# Side-chain edits to a minibinder for a Streptomyces HEAT repeat protein

A tryptophan sits between the two characters of this binding site, with a patch of valines on one side and positively charged arginines on the other. The site is mostly helical and belongs to a HEAT repeat domain-containing protein from Streptomyces, of which the sequence below may be a single domain.

Target sequence: MVRACARYVVRQHGVDPLPWYRRRCGEPGDPALPPGAAIGLAECGERADAALLWPLLAHPVPGVRARAVAGLRTLDVTDTPRLLPLLEDTAPGVVRETTMLLLPSARSLDPGRLAARLAPDRPRHIRAAAFRLLDAYGGLERLRAAVALLEDPDPRLRFRAEQSIRHWRPSADLPRGHPEAAQLLRISRHLFSPREYRGRQWEIGTVG

Starting binder, 71 residues: RTFSLEEFLDIMDYFVEIYGDRLARSDKYKEFRAAVENSGKTEFDEDEFLELMEHLPDIIPDLDNDDDDDD

Predicted structure:
């Protein structure tokens, strides 16, 4: 809202901001680059302008990195190998924006590497992002990740994990009576009524 | 084309009119306005004008916010 209003004012003073956005984002080493220029480029520009955003993912200012990722999402451009390192960025805003961009392609990610980021000694923003991606990945990987977070020190992550478990259903390709699925549901039994738990046991083929 | 300090301050006043006293009282807004007023510059070229204008969305709280508390 504010950004669109500022551009409206700029245009009312006879200035087209797009050439300026392209010039400023084309100077990726400039520590004084206004972070909003990356978003402005994406909102006013073309998909080809993503070429100017990719170098900004390495910018020293976290606000510039986060807005460059948001700009790539606005342009509907993704490149998983180039984005993966940003999931371990020290700035929570960068990790959050990168997670949002990668969610639609979560199934293209390595779930083992994501699961390693759930370790309790990792910063909260990194654990949260890893879980969001594993939750979107689905299947047994989702259940395994959610059960791992049942004793996470952060109550918001514990709540998300509990909700994920309550809504979990086996995928069609999960073998019936799968031992790990049965174990993980048993660990999380307290989240279900007796009737609900029996239903999950039926769905995975451990009873009946 | 050049833009006067007066023109830019009129634009900042316009944003205060739109977004209210919360903007005028914010430390970020006060610091930015003071920095512009104390720069010693009374005229800005187009590039300088756009640099100033691009900072405004980042200093306006609650309206273009990048809150880290969200999931």

Every structure and every verdict on binding here comes from computation, with no experimental measurement behind it.

The starting binder lays helix 4 across the site, including the tryptophan, W20, while helix 1 meets the target's V2, C5, A6, V9 and H13. All edits are to the binder. Each mutant is built on, and compared with, the working design, meaning the best one so far.

## 1. L50I

L50I is predicted to lower affinity. The binder's L50, on helix 4, nestles among the target's V10, V15, P17 and W20. With isoleucine there, the complex cannot be modelled reliably, so no new contacts can be described. Isoleucine has the same volume as leucine but branches closer to the backbone, which suggests that this hydrophobic hollow is selective for shape. L50 stays.

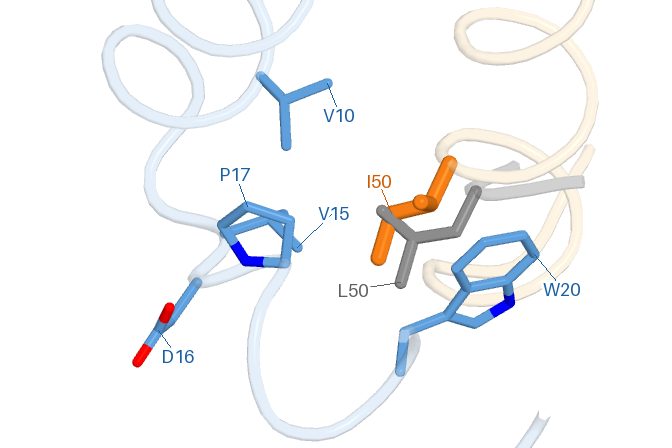
L50I beside V10, V15, P17 and W20, with the old side chain in gray, the new one in orange and target residues in blue. In every panel, a dashed line is a polar contact in that particular model; a bond that most other predictions lack is treated as absent in the text.

## 2. Y19F

Given Y19F, the mutant is expected to bind about as well as the working design. Tyrosine at this helix 1 position lies against the target's V2, and phenylalanine keeps that contact while also reaching C5. The ring probably does the useful work, with the hydroxyl adding little. The edit is not carried forward.

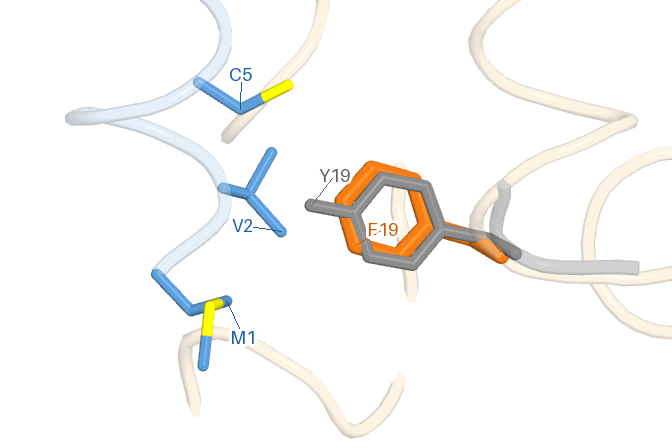
Y19F with the target's M1, V2 and C5.

## 3. E51D + P61E

On a first reading, E51D + P61E seems to help predicted binding. Both positions are on helix 4. The shorter D51 keeps the salt bridge to the target's R24 but gives up contact with W20. Where P61 had no lasting contact, E61 touches the target's V2 and forms salt bridges with R3 and R67.

Nearby, the binder's D47 gains a hydrogen bond to W20, D58 gains one to the backbone of G36, and D62 pairs with R67, while E54 loses its bond to the backbone of A37. Added negative charge facing arginines is a plausible explanation, although neither edit is tested alone. This mutant becomes the working design.

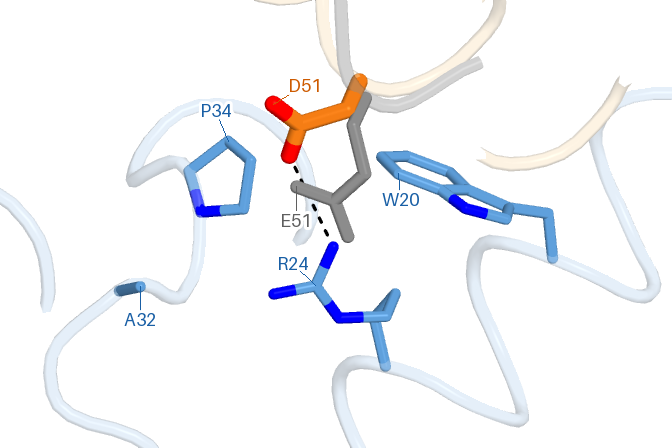
E51D with the target's W20, R24 and P34.

## 4. D69S

Introduced into the binder, D69S leaves predicted affinity about the same. D69, in the acidic tail, makes a backbone hydrogen bond to the target's R156, whereas serine only grazes that arginine. A contact at the end of a probably mobile tail appears to be worth little. The working design keeps D69.

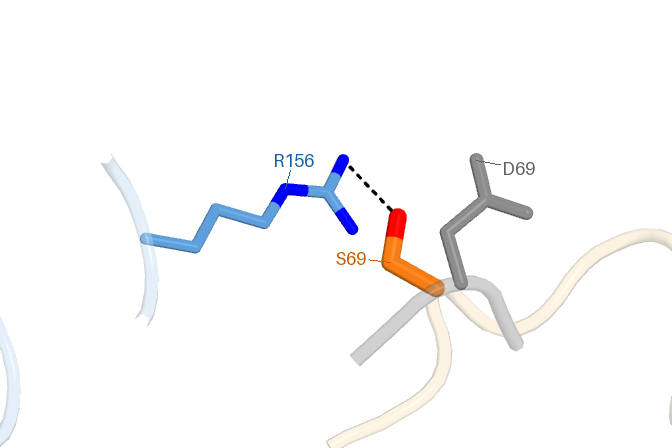
D69S with the target's R156.

## 5. D51M

The predicted effect of D51M is to raise affinity. Methionine abandons the salt bridge to the target's R24 and instead rests against W20 and P34, whose rings suit a flexible, nonpolar side chain. R24 still finds a partner in the binder's D47.

The binder's F3 and E61 also gain packing against the target's H13 and R3, respectively, while P57 loses A6 and D71 loses a salt bridge to R124. The gain may come from covering hydrophobic surface while a neighbour takes over the charge pairing. M51 enters the working design.

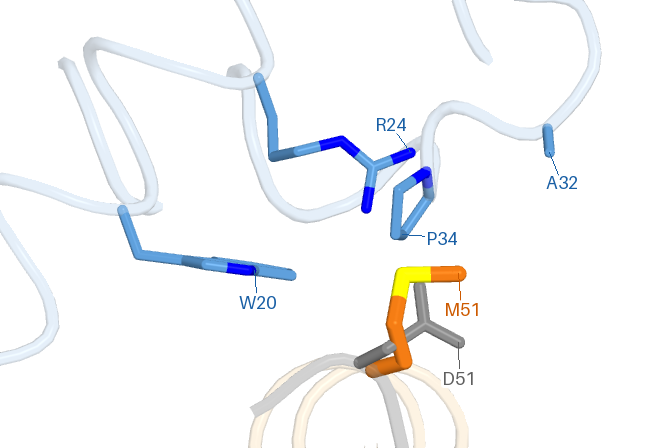
D51M with the target's W20, R24 and P34.

## 6. Y14F

With Y14F, the mutant is expected to match the working design. At this stage Y14, on helix 1, only brushes the target's C5, and phenylalanine is similarly slight in its contact with C5 and V9. The binder's E61 loses its packing against R3, at no evident cost. Position 14 seems too peripheral for the hydroxyl to matter, and tyrosine is retained.

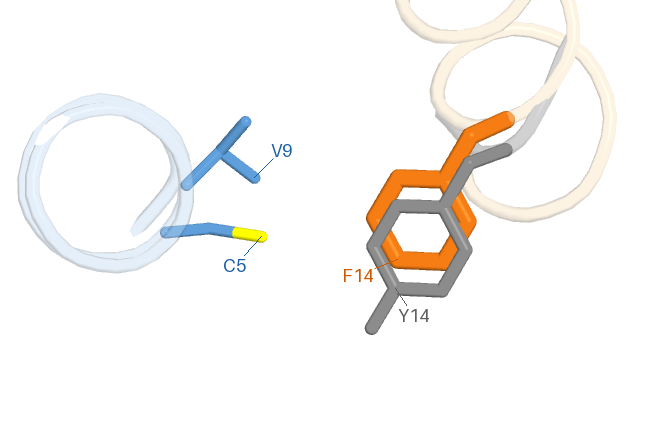
Y14F with the target's C5 and V9.

## 7. F49L + D58N + D71V

Taken together, F49L + D58N + D71V seems neutral for predicted binding. On helix 4, L49 keeps the target's V10 but no longer reaches H13. N58, now uncharged, loses the salt bridges to R3 and R67, the contact with P35 and the hydrogen bond to the backbone of G36, and merely skims R3. In the tail, V71 gives up a backbone hydrogen bond to R124 and a salt bridge to R160.

Helix 1 contacts shift as well: the binder's F15 trades V2 for V9, I18 gains C5, and Y19 bonds to the backbone of V2, while I11 loses V9 and the loop residue F3 loses V15. The contacts do not readily explain why so many losses cost so little. None of these edits is kept.

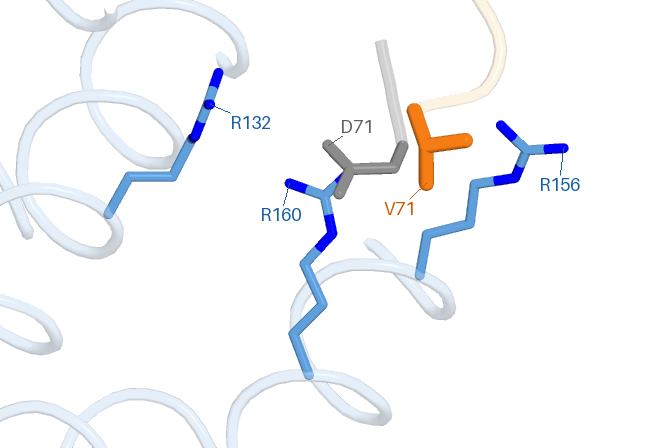
D71V with the target's R132, R156 and R160.

## 8. D58E

Introduced alone, D58E gives improved predicted affinity. Glutamate preserves the salt bridges to the target's R3 and R67 and the hydrogen bond to the backbone of G36, though not the contact with P35. Elsewhere, the binder's F3 loses H13, and D62 and D71 lose their salt bridges to R67 and R160.

No new contact accounts for the gain. The extra methylene may let the carboxylate meet the same partners with less strain, although the tolerance of asparagine in the previous mutant warns against calling this charge essential. E58 joins the working design.

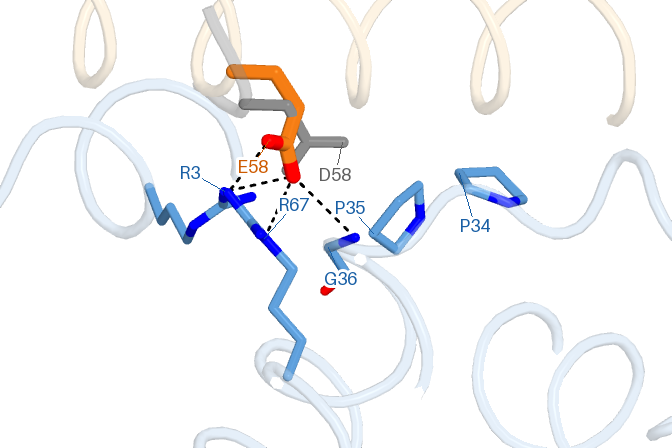
D58E with the target's R3, P35, G36 and R67.

## 9. E46R + D47H + E54D

E46R + D47H + E54D is predicted to lower affinity sharply. In the working design, these helix 4 acids all engage the target. E46 touches V15, D47 bonds to W20 and pairs with R23 and R24, and E54 pairs with R3, bonds to Y21 and lies against W20, Y21 and P34.

The mutant yields no dependable model of the complex. Removing acids and adding an arginine opposite a basic surface is probably unfavorable, and a shorter residue 54 may fall short of its partners, but the blame cannot be divided. The edits are discarded.

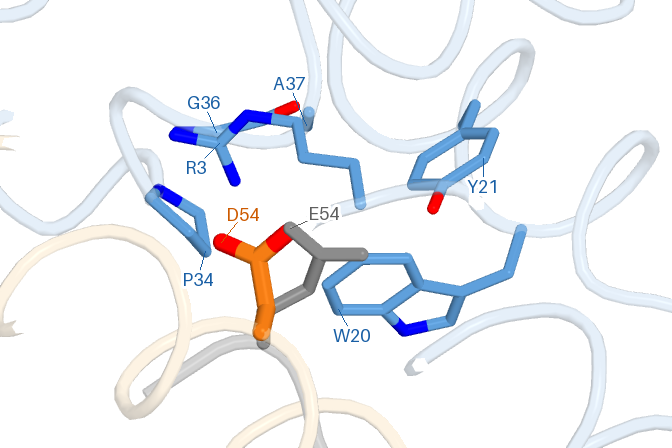
E54D with the target's R3, W20, Y21 and P34.

## 10. D47L + I60V

Given D47L + I60V, the mutant is expected to fall far short of the working design. Again, the binder cannot be placed on the target with any certainty. Leucine cannot reproduce the bonds from D47 to the target's W20, R23 and R24, and valine shortens the helix 4 side chain that covers V2.

This failure and the previous one both remove D47, which points to that aspartate as important, though neither isolates it. D47 and I60 remain.

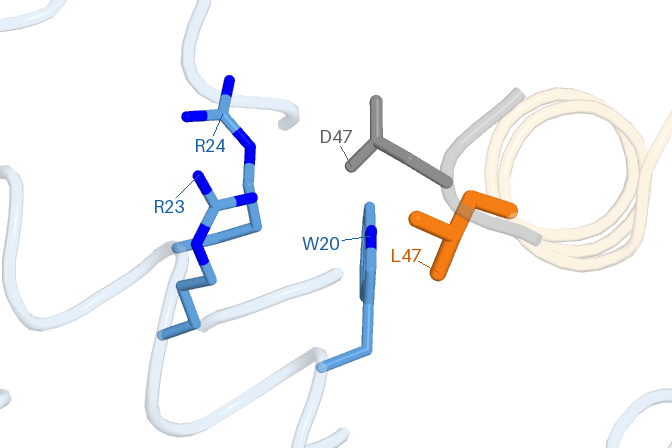
D47L with the target's W20, R23 and R24.

## 11. F3Y

F3Y appears to hurt predicted binding. The binder's F3, in the N-terminal loop, sits against the target's V15. Tyrosine contacts H13 instead, and the binder's E61 loses its packing against R3. The added hydroxyl may be poorly suited to the nonpolar spot beside V15, displacing the ring. Phenylalanine stays.

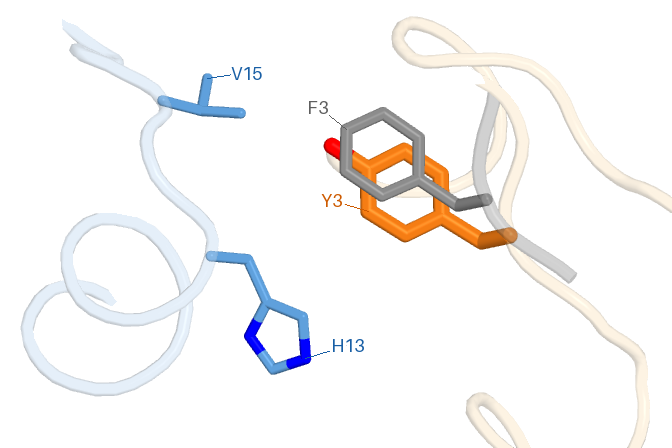
F3Y with the target's H13 and V15.

## 12. I11L

Placed in the binder, I11L compromises predicted affinity. I11, on helix 1, spans the target's V9 and H13, whereas leucine holds only H13. The binder's M53 also leaves V9, moving toward the target's R7 and P17, while I18 gains C5 and E61 loses packing against R3. Poorer coverage of V9 is a likely cause. As at position 50, the two isomers are not interchangeable, and I11 is retained.

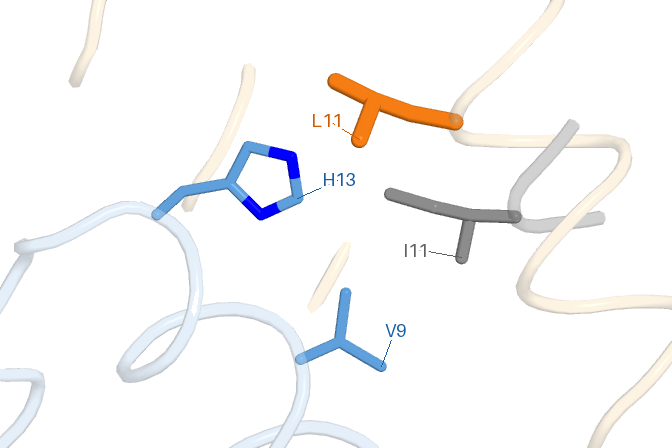
I11L with the target's V9 and H13.

## 13. I18L + E46N + M51Y

The computed effect of I18L + E46N + M51Y is to lower affinity. Residue 18, on helix 1, is marginal to the target's C5 in either form. N46 keeps only a faint contact with V15, and Y51 meets W20 and P34 as methionine did.

The binder's D47 now merely rests against W20, having lost its hydrogen bond there and its salt bridge to R24. L50 gains P17, and E61 loses packing against R3. The bulky tyrosine or the missing charge at 46 could be disturbing D47, but their effects cannot be separated. The working design is unchanged.

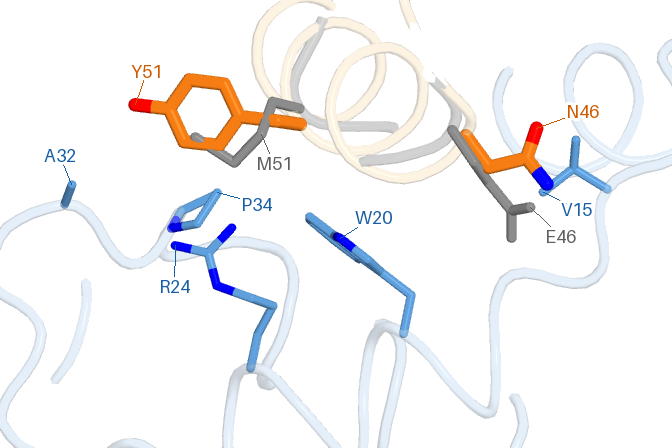
M51Y and E46N with the target's V15, W20, R24 and P34.

## 14. P57W

With P57W, the mutant is expected to bind much more weakly than the working design. Tryptophan touches the same target residues as the helix 4 proline, namely V2, R3 and A6. Around it, however, the binder's F49 loses V10, E58 loses its salt bridge to R3, and I60 loses V2. The large ring probably wedges the helix away from a surface that the compact proline fits closely. P57 is kept.

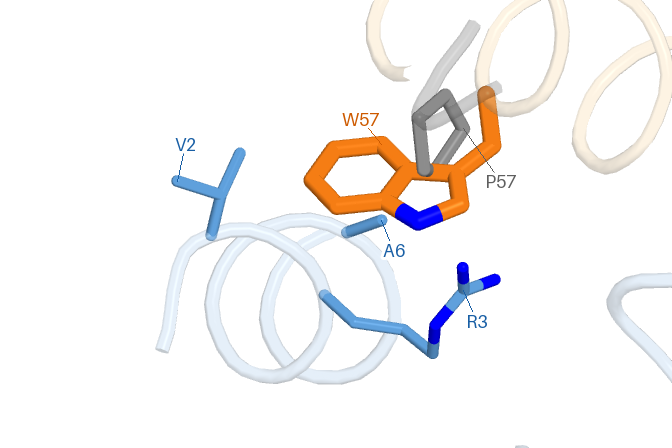
P57W with the target's V2, R3 and A6.

## 15. E7L + M51D + E54F

In combination, E7L + M51D + E54F seems to help predicted binding. On helix 1, L7 settles against the target's H13, which glutamate hardly reached. D51 exchanges packing against W20 and P34 for a hydrogen bond to W20 and a salt bridge to R24. F54 surrenders the salt bridge to R3, the hydrogen bond to Y21 and contact with P34, but fills a largely nonpolar pocket lined by the target's A6, R7, V10, P17, W20 and Y21.

The binder's R1 also gains a hydrogen bond to the backbone of H13, E58 reaches P34, and D71 regains its backbone bond to R124. Meanwhile I11 loses H13, Y14 loses V9, and D47 loses its bond to W20.

Filling the pocket is an attractive explanation, but no edit is isolated. Since methionine outperformed aspartate at 51 earlier, D51 may either suit its new neighbour or be a cost that the other edits outweigh. All three are carried forward.

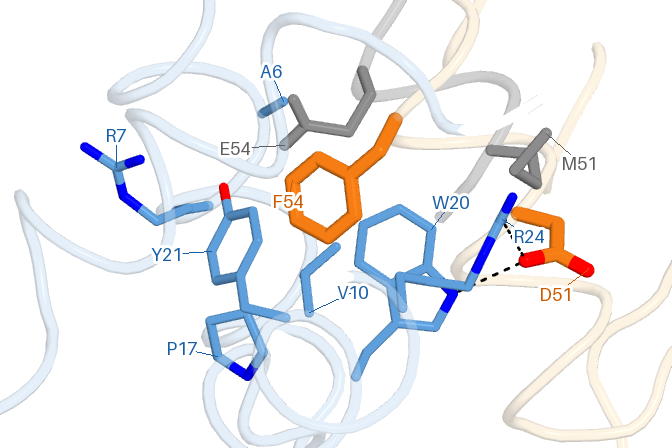
E54F and M51D with the target's A6, R7, V10, P17, W20, Y21 and R24.

## What the target wants from a binder

Mutant 15 is the best design overall, differing from the start by E7L + E51D + E54F + D58E + P61E. Its interface is modelled with confidence, and it is predicted to bind far better than the starting binder.

Final sequence: RTFSLELFLDIMDYFVEIYGDRLARSDKYKEFRAAVENSGKTEFDEDEFLDLMFHLPEIIEDLDNDDDDDD

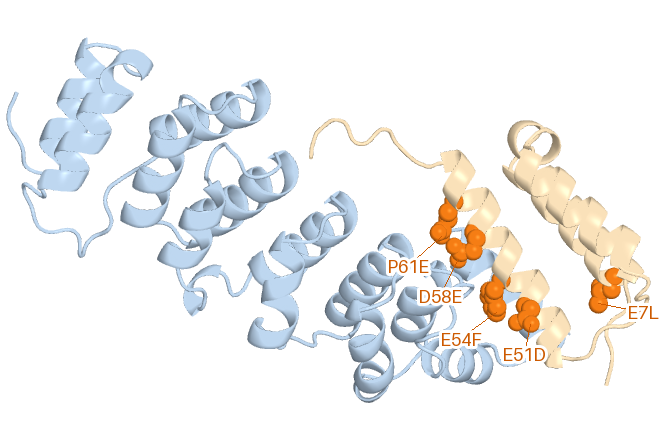
The final complex, with the target in pale blue, the binder in pale orange and side chains that differ from the start as orange spheres.

The predictions favor a closely fitted hydrophobic core on helix 4. It has leucine at 50 against the target's V10, V15 and W20, a compact proline at 57 over V2, R3 and A6, and, in the best combination, phenylalanine at 54 beside W20 and Y21. The binder's M53 and I60 extend this surface. Along its flank, F3 covers the target's V15, I11 covers V9, and L7 meets H13.

Around that core, the predictions favor acids facing the target's arginines: aspartate at 47 near R23, and glutamates at 58 and 61 toward R3 and R67. Position 51 can take methionine for packing or aspartate for pairing with R24. The hydroxyls at 14 and 19, and the tail aspartate at 69, appear dispensable.

The changes to avoid, by these predictions, are a bulky residue at 57, a hydroxyl on the ring at 3, and leucine–isoleucine swaps at 11 and 50. Stripping the acids at 46 and 47 also looks risky, although that evidence comes only from combined edits.